# Side-chain changes in a minibinder against a SnoaL-like domain-containing protein

The binder covered a mostly helical surface of its target, a SnoaL-like domain-containing protein, where glycines and nonpolar side chains lay among polar and charged residues. The binder itself was a helical chain of 85 residues. Every structure and binding effect described here was predicted by computation, not measured.

Target sequence: MTGDERTADVEPALRSYGVSVESIDGDDPLDLTYMTAFPGREIHRGEIGRALNALIDRAEADEWDPVRVEGTVVRSPGDVLGTWHAEAEWFEELIRYEISETEFSSRVLETVTHEADAGADPGDSPDDATAGETEPEGDR

Starting binder sequence: SRRLQRKLEETLENIEADLSKEFKDSPRYDEIMREYREFKRAMLRREFRSSREIFEVFLEFFLRMREKYGSRKFFVAFFFIVDLQ

Structure prediction before any mutation:
Amino acid sequence: MTGDERTADVEPALRSYGVSVESIDGDDPLDLTYMTAFPGREIHRGEIGRALNALIDRAEADEWDPVRVEGTVVRSPGDVLGTWHAEAEWFEELIRYEISETEFSSRVLETVTHEADAGADPGDSPDDATAGETEPEGDR
Amino acid sequence: SRRLQRKLEETLENIEADLSKEFKDSPRYDEIMREYREFKRAMLRREFRSSREIFEVFLEFFLRMREKYGSRKFFVAFFFIVDLQ
Repeated sequence: MTGDERTADVEPALRSYGVSVESIDGDDPLDLTYMTAFPGREIHRGEIGRALNALIDRAEADEWDPVRVEGTVVRSPGDVLGTWHAEAEWFEELIRYEISETEFSSRVLETVTHEADAGADPGDSPDDATAGETEPEGDR
Repeated sequence: SRRLQRKLEETLENIEADLSKEFKDSPRYDEIMREYREFKRAMLRREFRSSREIFEVFLEFFLRMREKYGSRKFFVAFFFIVDLQ
């Protein structure tokens, strides 16, 4: 009766692009949870790209209608590293050549949120301490 | 600057690792990785004035690679380089 679940169709594609799918829930938004092969402190950007490329390929083949995609990245079951998302219209704009691949990737990376402790910032300081000065390595 | 040079080195190494993984089963693996490593060596020997300049060189290279090899797998590199814009 309700056999139009798209989640079953995308999981094999995601796995073929090297995404270790833990679960897919829902179909709008598409709630993707996957286990990273790179269990560091930050979400691996290459895995985001592969997941989105699998979906873009299906959309260009008319096998997937773009929807908002919400990615949850885990190191292991229950150990969330962080989240990201991509909006349905971003896929549509990319496919229509209305935005570049660079614009698409920048938008997605801006949504990345790590399961950081204590609110990612030291005491809610809103500015960068260097104010545009040279700095050796701001991310040690 | 030294910060810029270190950022370039990290970006080049991260991309190399990802490309090696992405193309490990490709019949063109050796050709792709040789071309990338030549690019990497050229990038490390040159001086850049800004991260934007580095970004533009990466962008040109990966667009050319995507066209030459006809592979969407190069798309992933853009996730590493956009912070340089």

All changes were made in the binder, and each design was built from and compared with the best design so far.

1. With V76L and V82Q, the design was predicted to bind more weakly. Both valines sat in the binder's fourth helix, V76 against target G46 and V82 against target T102. No reliable bound arrangement emerged, so the loss could not be traced to either change, and neither was kept.

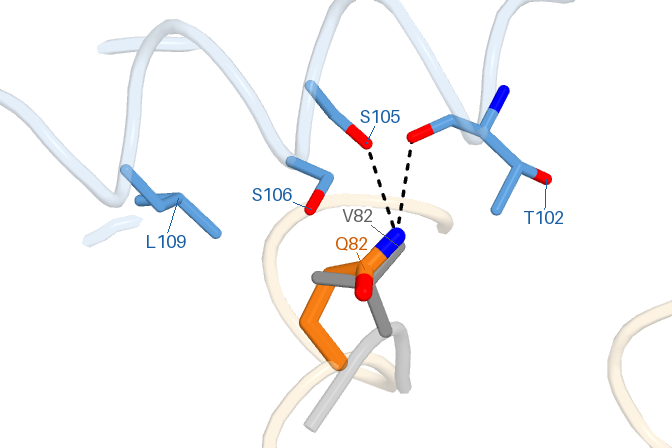
V82Q is shown with the old side chain in gray, the new one in orange, and target T102, S105, S106 and L109 in blue. Dashes in these pictures mark polar contacts in a single prediction; the text goes by what most predictions agree on, which may be fewer bonds.

2. V82Q alone left predicted binding about the same. The glutamine traded packing on target T102 for hydrogen bonds to its backbone and to S105, and lay against target S106 and L109. Its tolerance suggested that V76L had caused the previous loss, perhaps by crowding the target helix. V82 was retained.

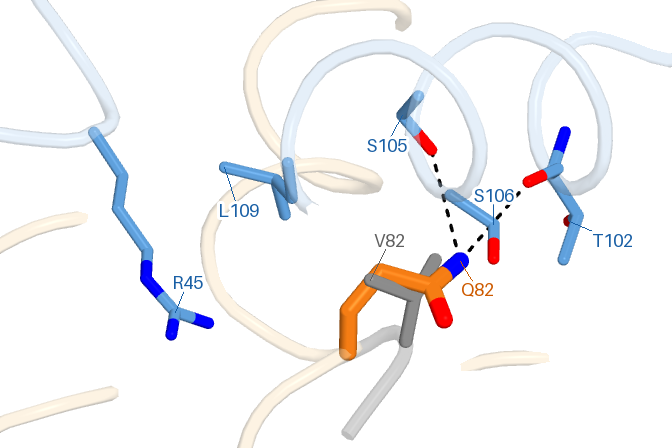
V82Q is shown beside target R45, T102, S105, S106 and L109.

3. F55T with F75T was predicted to bind more weakly and was dropped. Binder F55, in the third helix, had touched target T102, while F75, in the fourth, had covered target N53, I56, E101 and F104. Small, polar threonines probably could not replace that packing, although the new complex was too uncertain to show this.

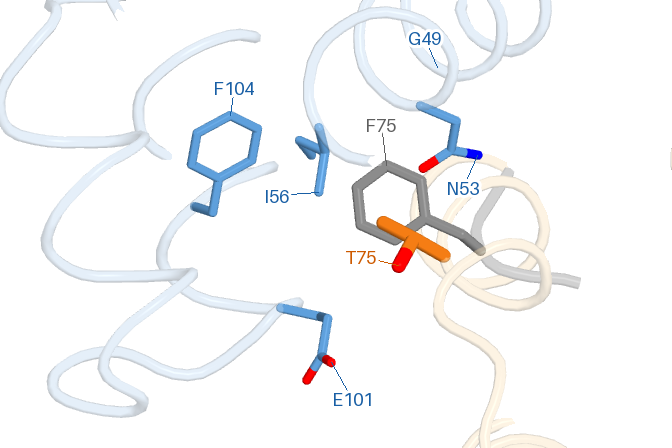
F75T is shown with target N53, I56, E101 and F104.

4. On its own, F75K gave weaker predicted binding, and the starting design stood. The lysine could not be placed with confidence, but a charged group would be expected to suit target I56 and F104 less well than the nonpolar ring had.

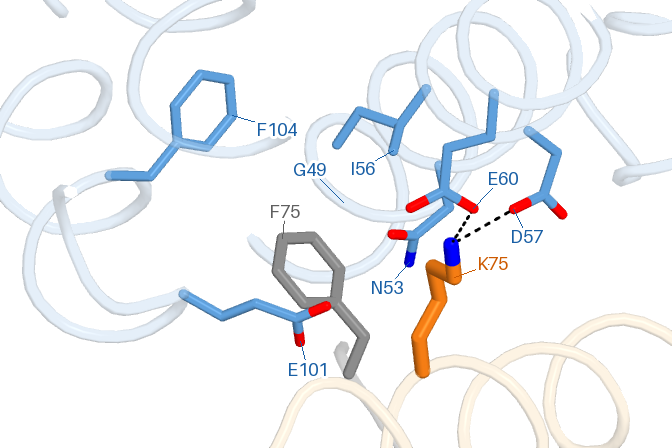
F75K appears among target N53, I56, D57, E60, E101 and F104.

5. The design carrying D83P was predicted to bind more tightly and became the best design so far. Near the end of the binder's fourth helix, a salt bridge to target R45 gave way to proline packing against target R45 and L109. Binder V76 also gained contact with target G49, and binder V82 with target S106. Compact nonpolar packing apparently served better here than the charge pair.

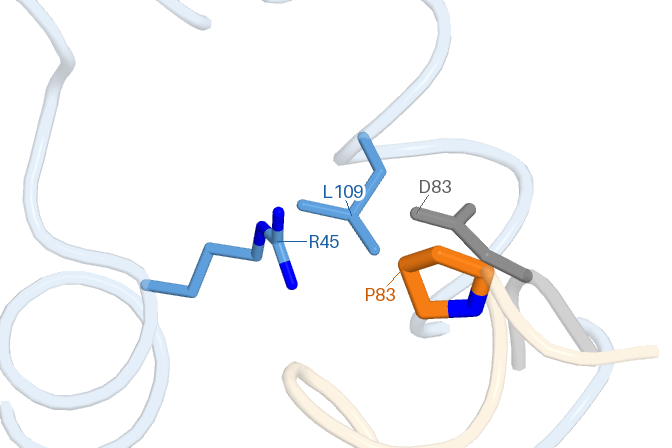
D83P is shown next to target R45 and L109.

6. Combining F78T and F79D made predicted binding far weaker, and both were discarded. In the binder's fourth helix, F78 had rested on target E101 and T102, and F79 had filled a pocket formed by target R45, I48, G49, L52, S105, V108 and L109. No dependable complex resulted, but burying aspartate in that largely nonpolar pocket was a likely penalty.

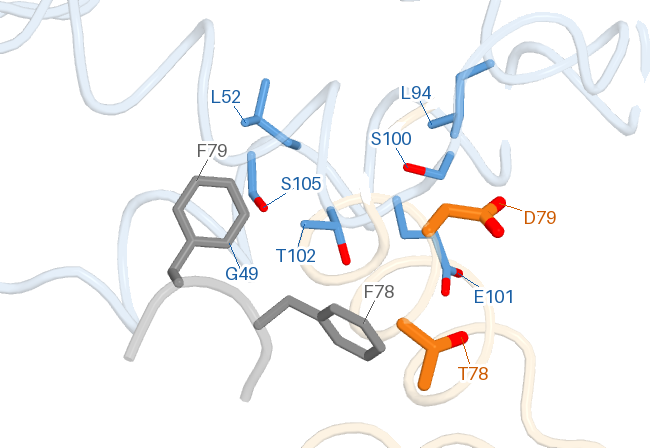
F78T and F79D are laid onto the earlier design's pose, near target G49, L52, E101, T102 and S105.

7. F78S with F79L was also predicted to bind far more weakly and was not kept. The binder's placement was again uncertain. Leucine preserved nonpolar character at position 79, so the loss may have reflected an underfilled pocket, the missing ring against target E101 and T102, or both.

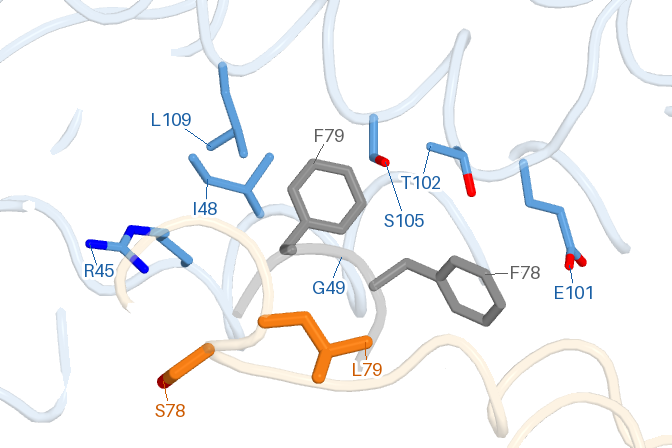
F78S and F79L are overlaid on the earlier design's pose, with target R45, I48, E101, T102 and L109.

8. With E22V and F80I, the binder was predicted to bind far more tightly, and both changes were carried forward. In its first helix, E22 had lain against target R50, whereas valine reached both R50 and Y17. Binder I80 kept the contact with target G46 but lost the one F80 had made with R45. Binder K21 also settled against target R50, and binder K24 formed hydrogen bonds to target S16. Closer seating of the first helix was a plausible cause, though neither change was tested alone.

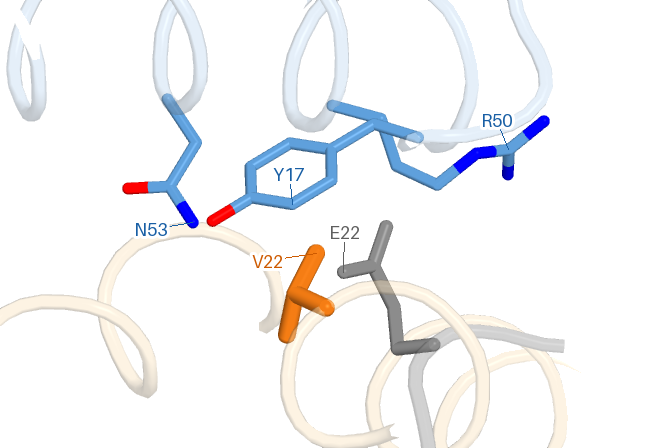
E22V is shown with target Y17, R50 and N53.

9. V22F and R66M together gave much weaker predicted binding and were dropped. The phenylalanine still met target Y17 and R50, but binder D18 and K21 lost their packing on R50, as though the ring had displaced the first helix. In the third helix, methionine touched target E101 without the arginine's salt bridge. Either effect could have mattered.

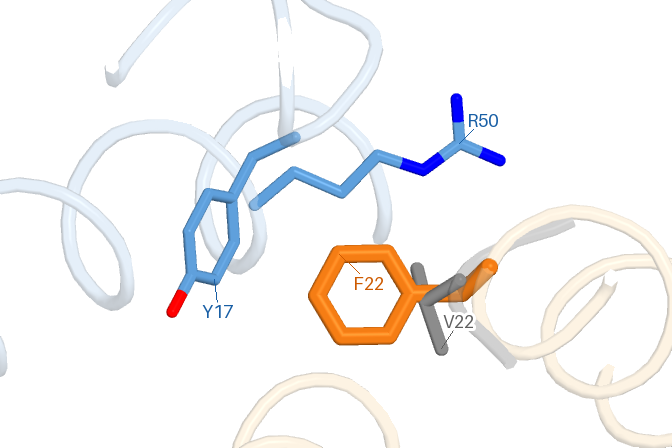
V22F is shown by target Y17 and R50, with the old binder laid onto the new pose.

10. Predicted binding was essentially unchanged by K21V with K24H, and neither was adopted. Valine removed a positive charge from beside target R50 and packed against both R50 and Y17, while histidine lost the lysine's hydrogen bonds to target S16. A gain and a loss may have cancelled.

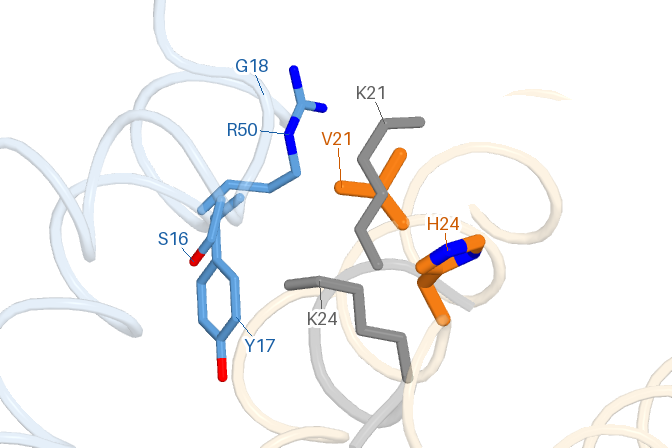
K21V and K24H appear with target S16, Y17, G18 and R50.

11. The L59Q design was predicted to bind about as tightly as the best design so far. The leucine, in the binder's third helix, had only grazed target T102, and glutamine formed a hydrogen bond to it. That bond may have merely replaced one with water. L59 stayed.

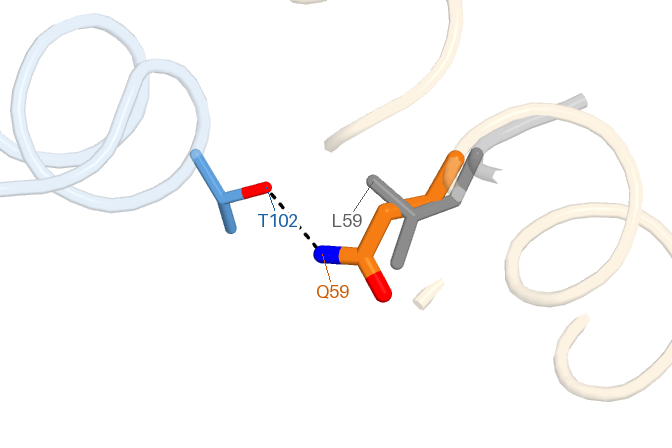
L59Q is shown beside target T102.

12. V82M was predicted to bind far more weakly and was rejected. Methionine touched target T102, S106 and L109 as valine had, but binder F79 lost its backbone hydrogen bond to target R45, and binder P83 left target L109. The change seemed to unsettle its neighbors. Length alone was an incomplete explanation, since glutamine had been tolerated here before P83 was introduced.

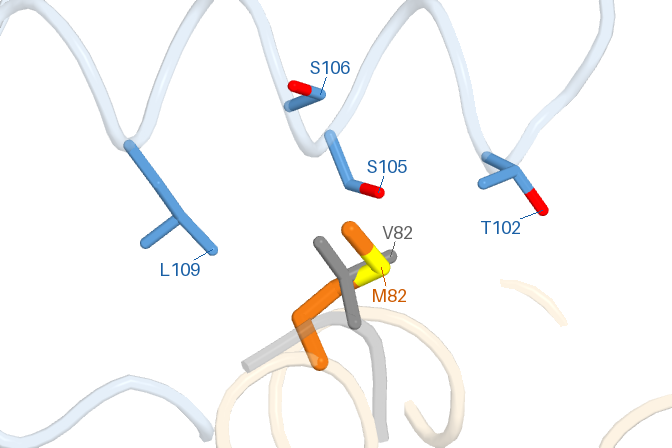
V82M is shown among target T102, S105, S106 and L109.

13. Pairing V76R with F79H sharply weakened predicted binding, and the pair was dropped. Binder V76 had sat against target G49 and R50, where arginine would add bulk and like charge. Histidine would bring polarity into the pocket that binder F79 had filled. Both explanations remained inferences, as the complex could not be modelled reliably.

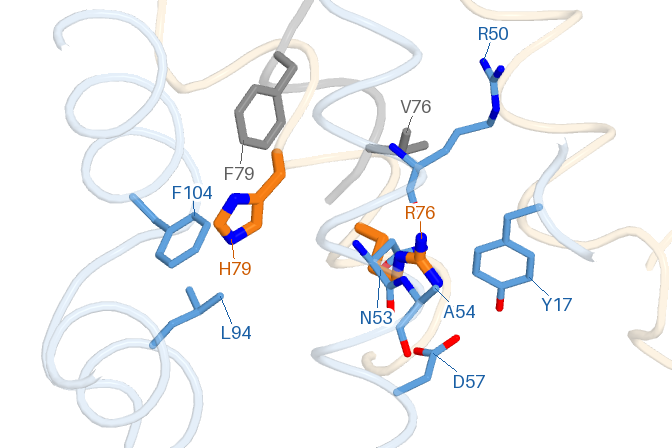
V76R and F79H are laid onto the earlier design's pose, near target Y17, R50, N53, D57 and F104.

14. With V22Y and K73Y, the design was predicted to bind far more weakly and was set aside. Binder K73, in the fourth helix, had made a hydrogen bond to target Y17 and a salt bridge to target D57. The new contacts were uncertain, but tyrosine could not supply that charge, and a ring at binder position 22 may again have fitted poorly against target Y17 and R50.

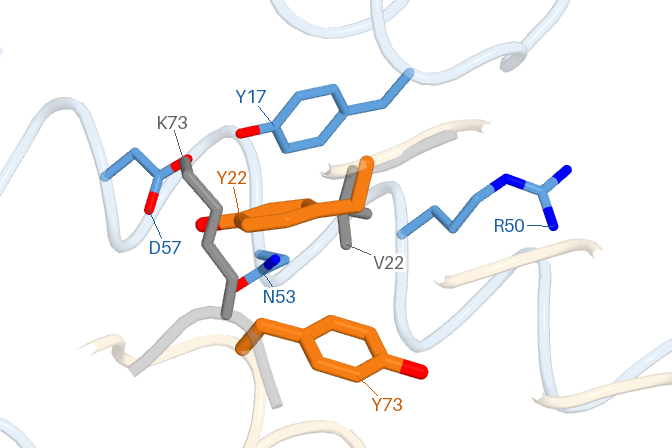
V22Y and K73Y are overlaid on the earlier design's pose, with target Y17, R50, N53 and D57.

15. D18W with L63R produced a large loss in predicted binding, and neither was kept. Binder D18, in the first helix, had touched target G46 and paired with the charge of R50, while L63, in the third, had only brushed target E101. Replacing the salt bridge with a bulky ring was a plausible cost, but no trustworthy structure confirmed it.

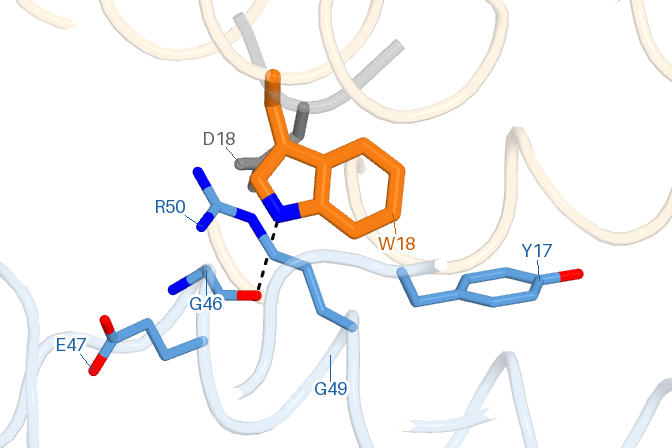
D18W is shown near target Y17, G46, E47, G49 and R50.

16. The design with F55H and R72Y was predicted to bind much more weakly and was discarded. Histidine lost a marginal contact with target T102. In the binder's fourth helix, tyrosine lay against target I56 and E60 and hydrogen-bonded to Y97, but gave up the arginine's salt bridge to target E60 and its bond to the L94 backbone. Binder F78 lost contact with target T102 and binder F79 its hydrogen bond to R45, suggesting a wider shift.

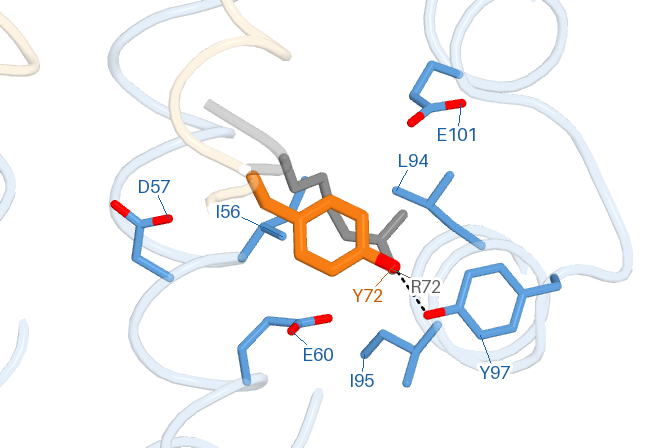
R72Y appears among target I56, E60, L94, I95 and Y97.

17. Predicted binding fell steeply with K24I and P83E, which were not retained. Isoleucine lost the hydrogen bonds to target S16. Glutamate restored a salt bridge to target R45 but lacked proline's contact with L109, and binder V82 lost target S106 and L109. This agreed with the earlier preference for proline over an acid, although K24I may have contributed.

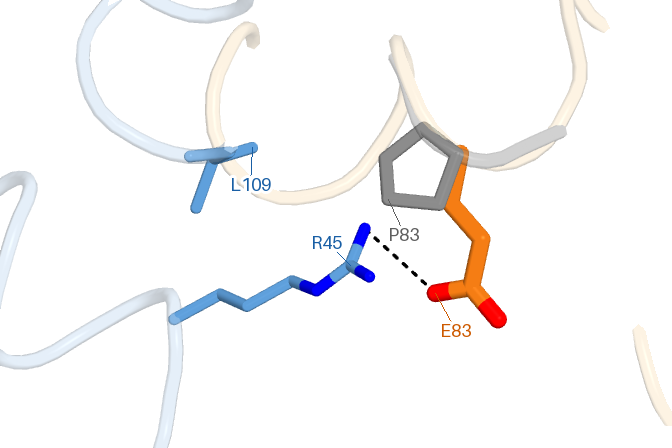
P83E is shown next to target R45 and L109.

18. F75L with I80H was predicted to bind more tightly and became the best design so far. Leucine kept contact with target E101 and F104 but no longer reached L52, N53, I56 or L94. Histidine lay against target R45, whereas isoleucine had touched G46. These contacts did not readily explain the gain, and neither change could be credited alone.

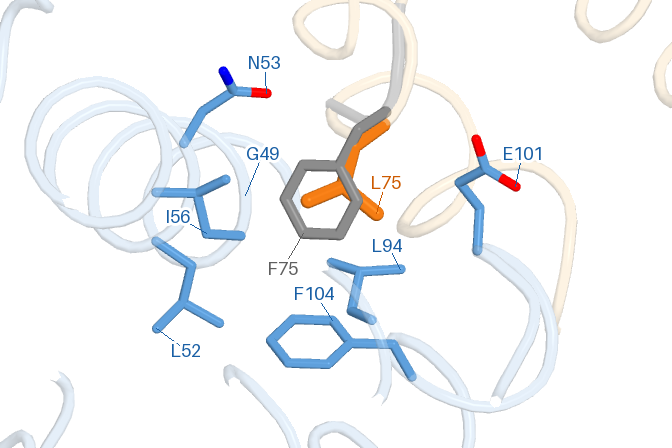
F75L is shown with target L52, N53, I56, L94, E101 and F104.

19. F78M made little difference to predicted binding and was not adopted. Methionine covered target E101 and T102 as the ring had, suggesting that aromaticity was not essential there. Binder R72 lost its contacts with target I95 and Y97 at no evident cost.

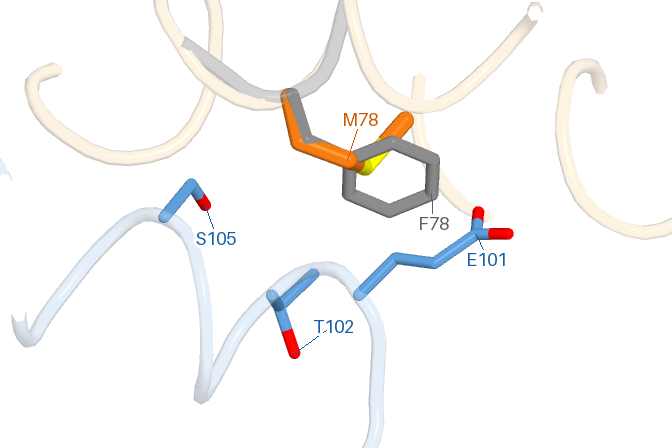
F78M is shown beside target E101, T102 and S105.

Design 18 was the best overall. It carried E22V, F75L, F80H and D83P relative to the start, had a confidently modelled interface, and was predicted to bind far more tightly than the starting binder.

Final binder sequence: SRRLQRKLEETLENIEADLSKVFKDSPRYDEIMREYREFKRAMLRREFRSSREIFEVFLEFFLRMREKYGSRKFLVAFFHIVPLQ

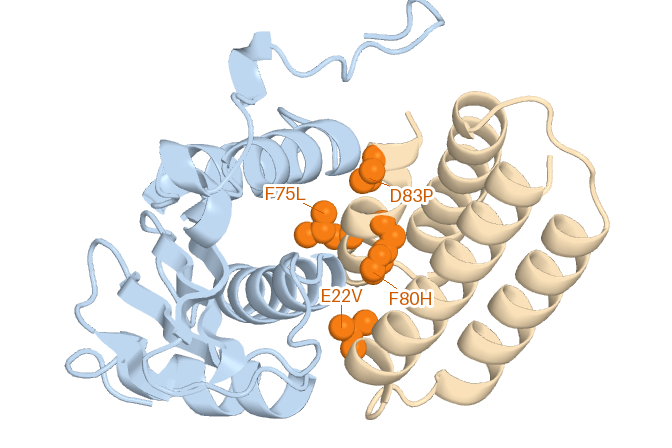
The final complex is shown with the target in pale blue, the binder in pale orange, and side chains that differ from the start as orange spheres.

The predictions favored a binder whose fourth helix presented a closely fitting nonpolar face. Binder F79 filled the pocket around target I48, L52, V108 and L109, and every design that replaced it fared much worse, though always with a second change. Around it, the preferred binder residues were valines at 76 and 82, proline at 83, a sizeable nonpolar side chain at 78, and leucine at 75 in combination with histidine at 80. In the first helix, a compact valine at 22 suited target Y17 and R50.

At the rim, the predictions favored keeping complementary charges: binder D18 with target R50, R66 with target E101, R72 with target E60, and K73 with target D57. Single changes argued against lysine at binder position 75, methionine at 82 and aspartate at 83. Paired changes argued, less directly, against aromatic rings at 22, larger side chains at 76, and smaller or polar ones at 79.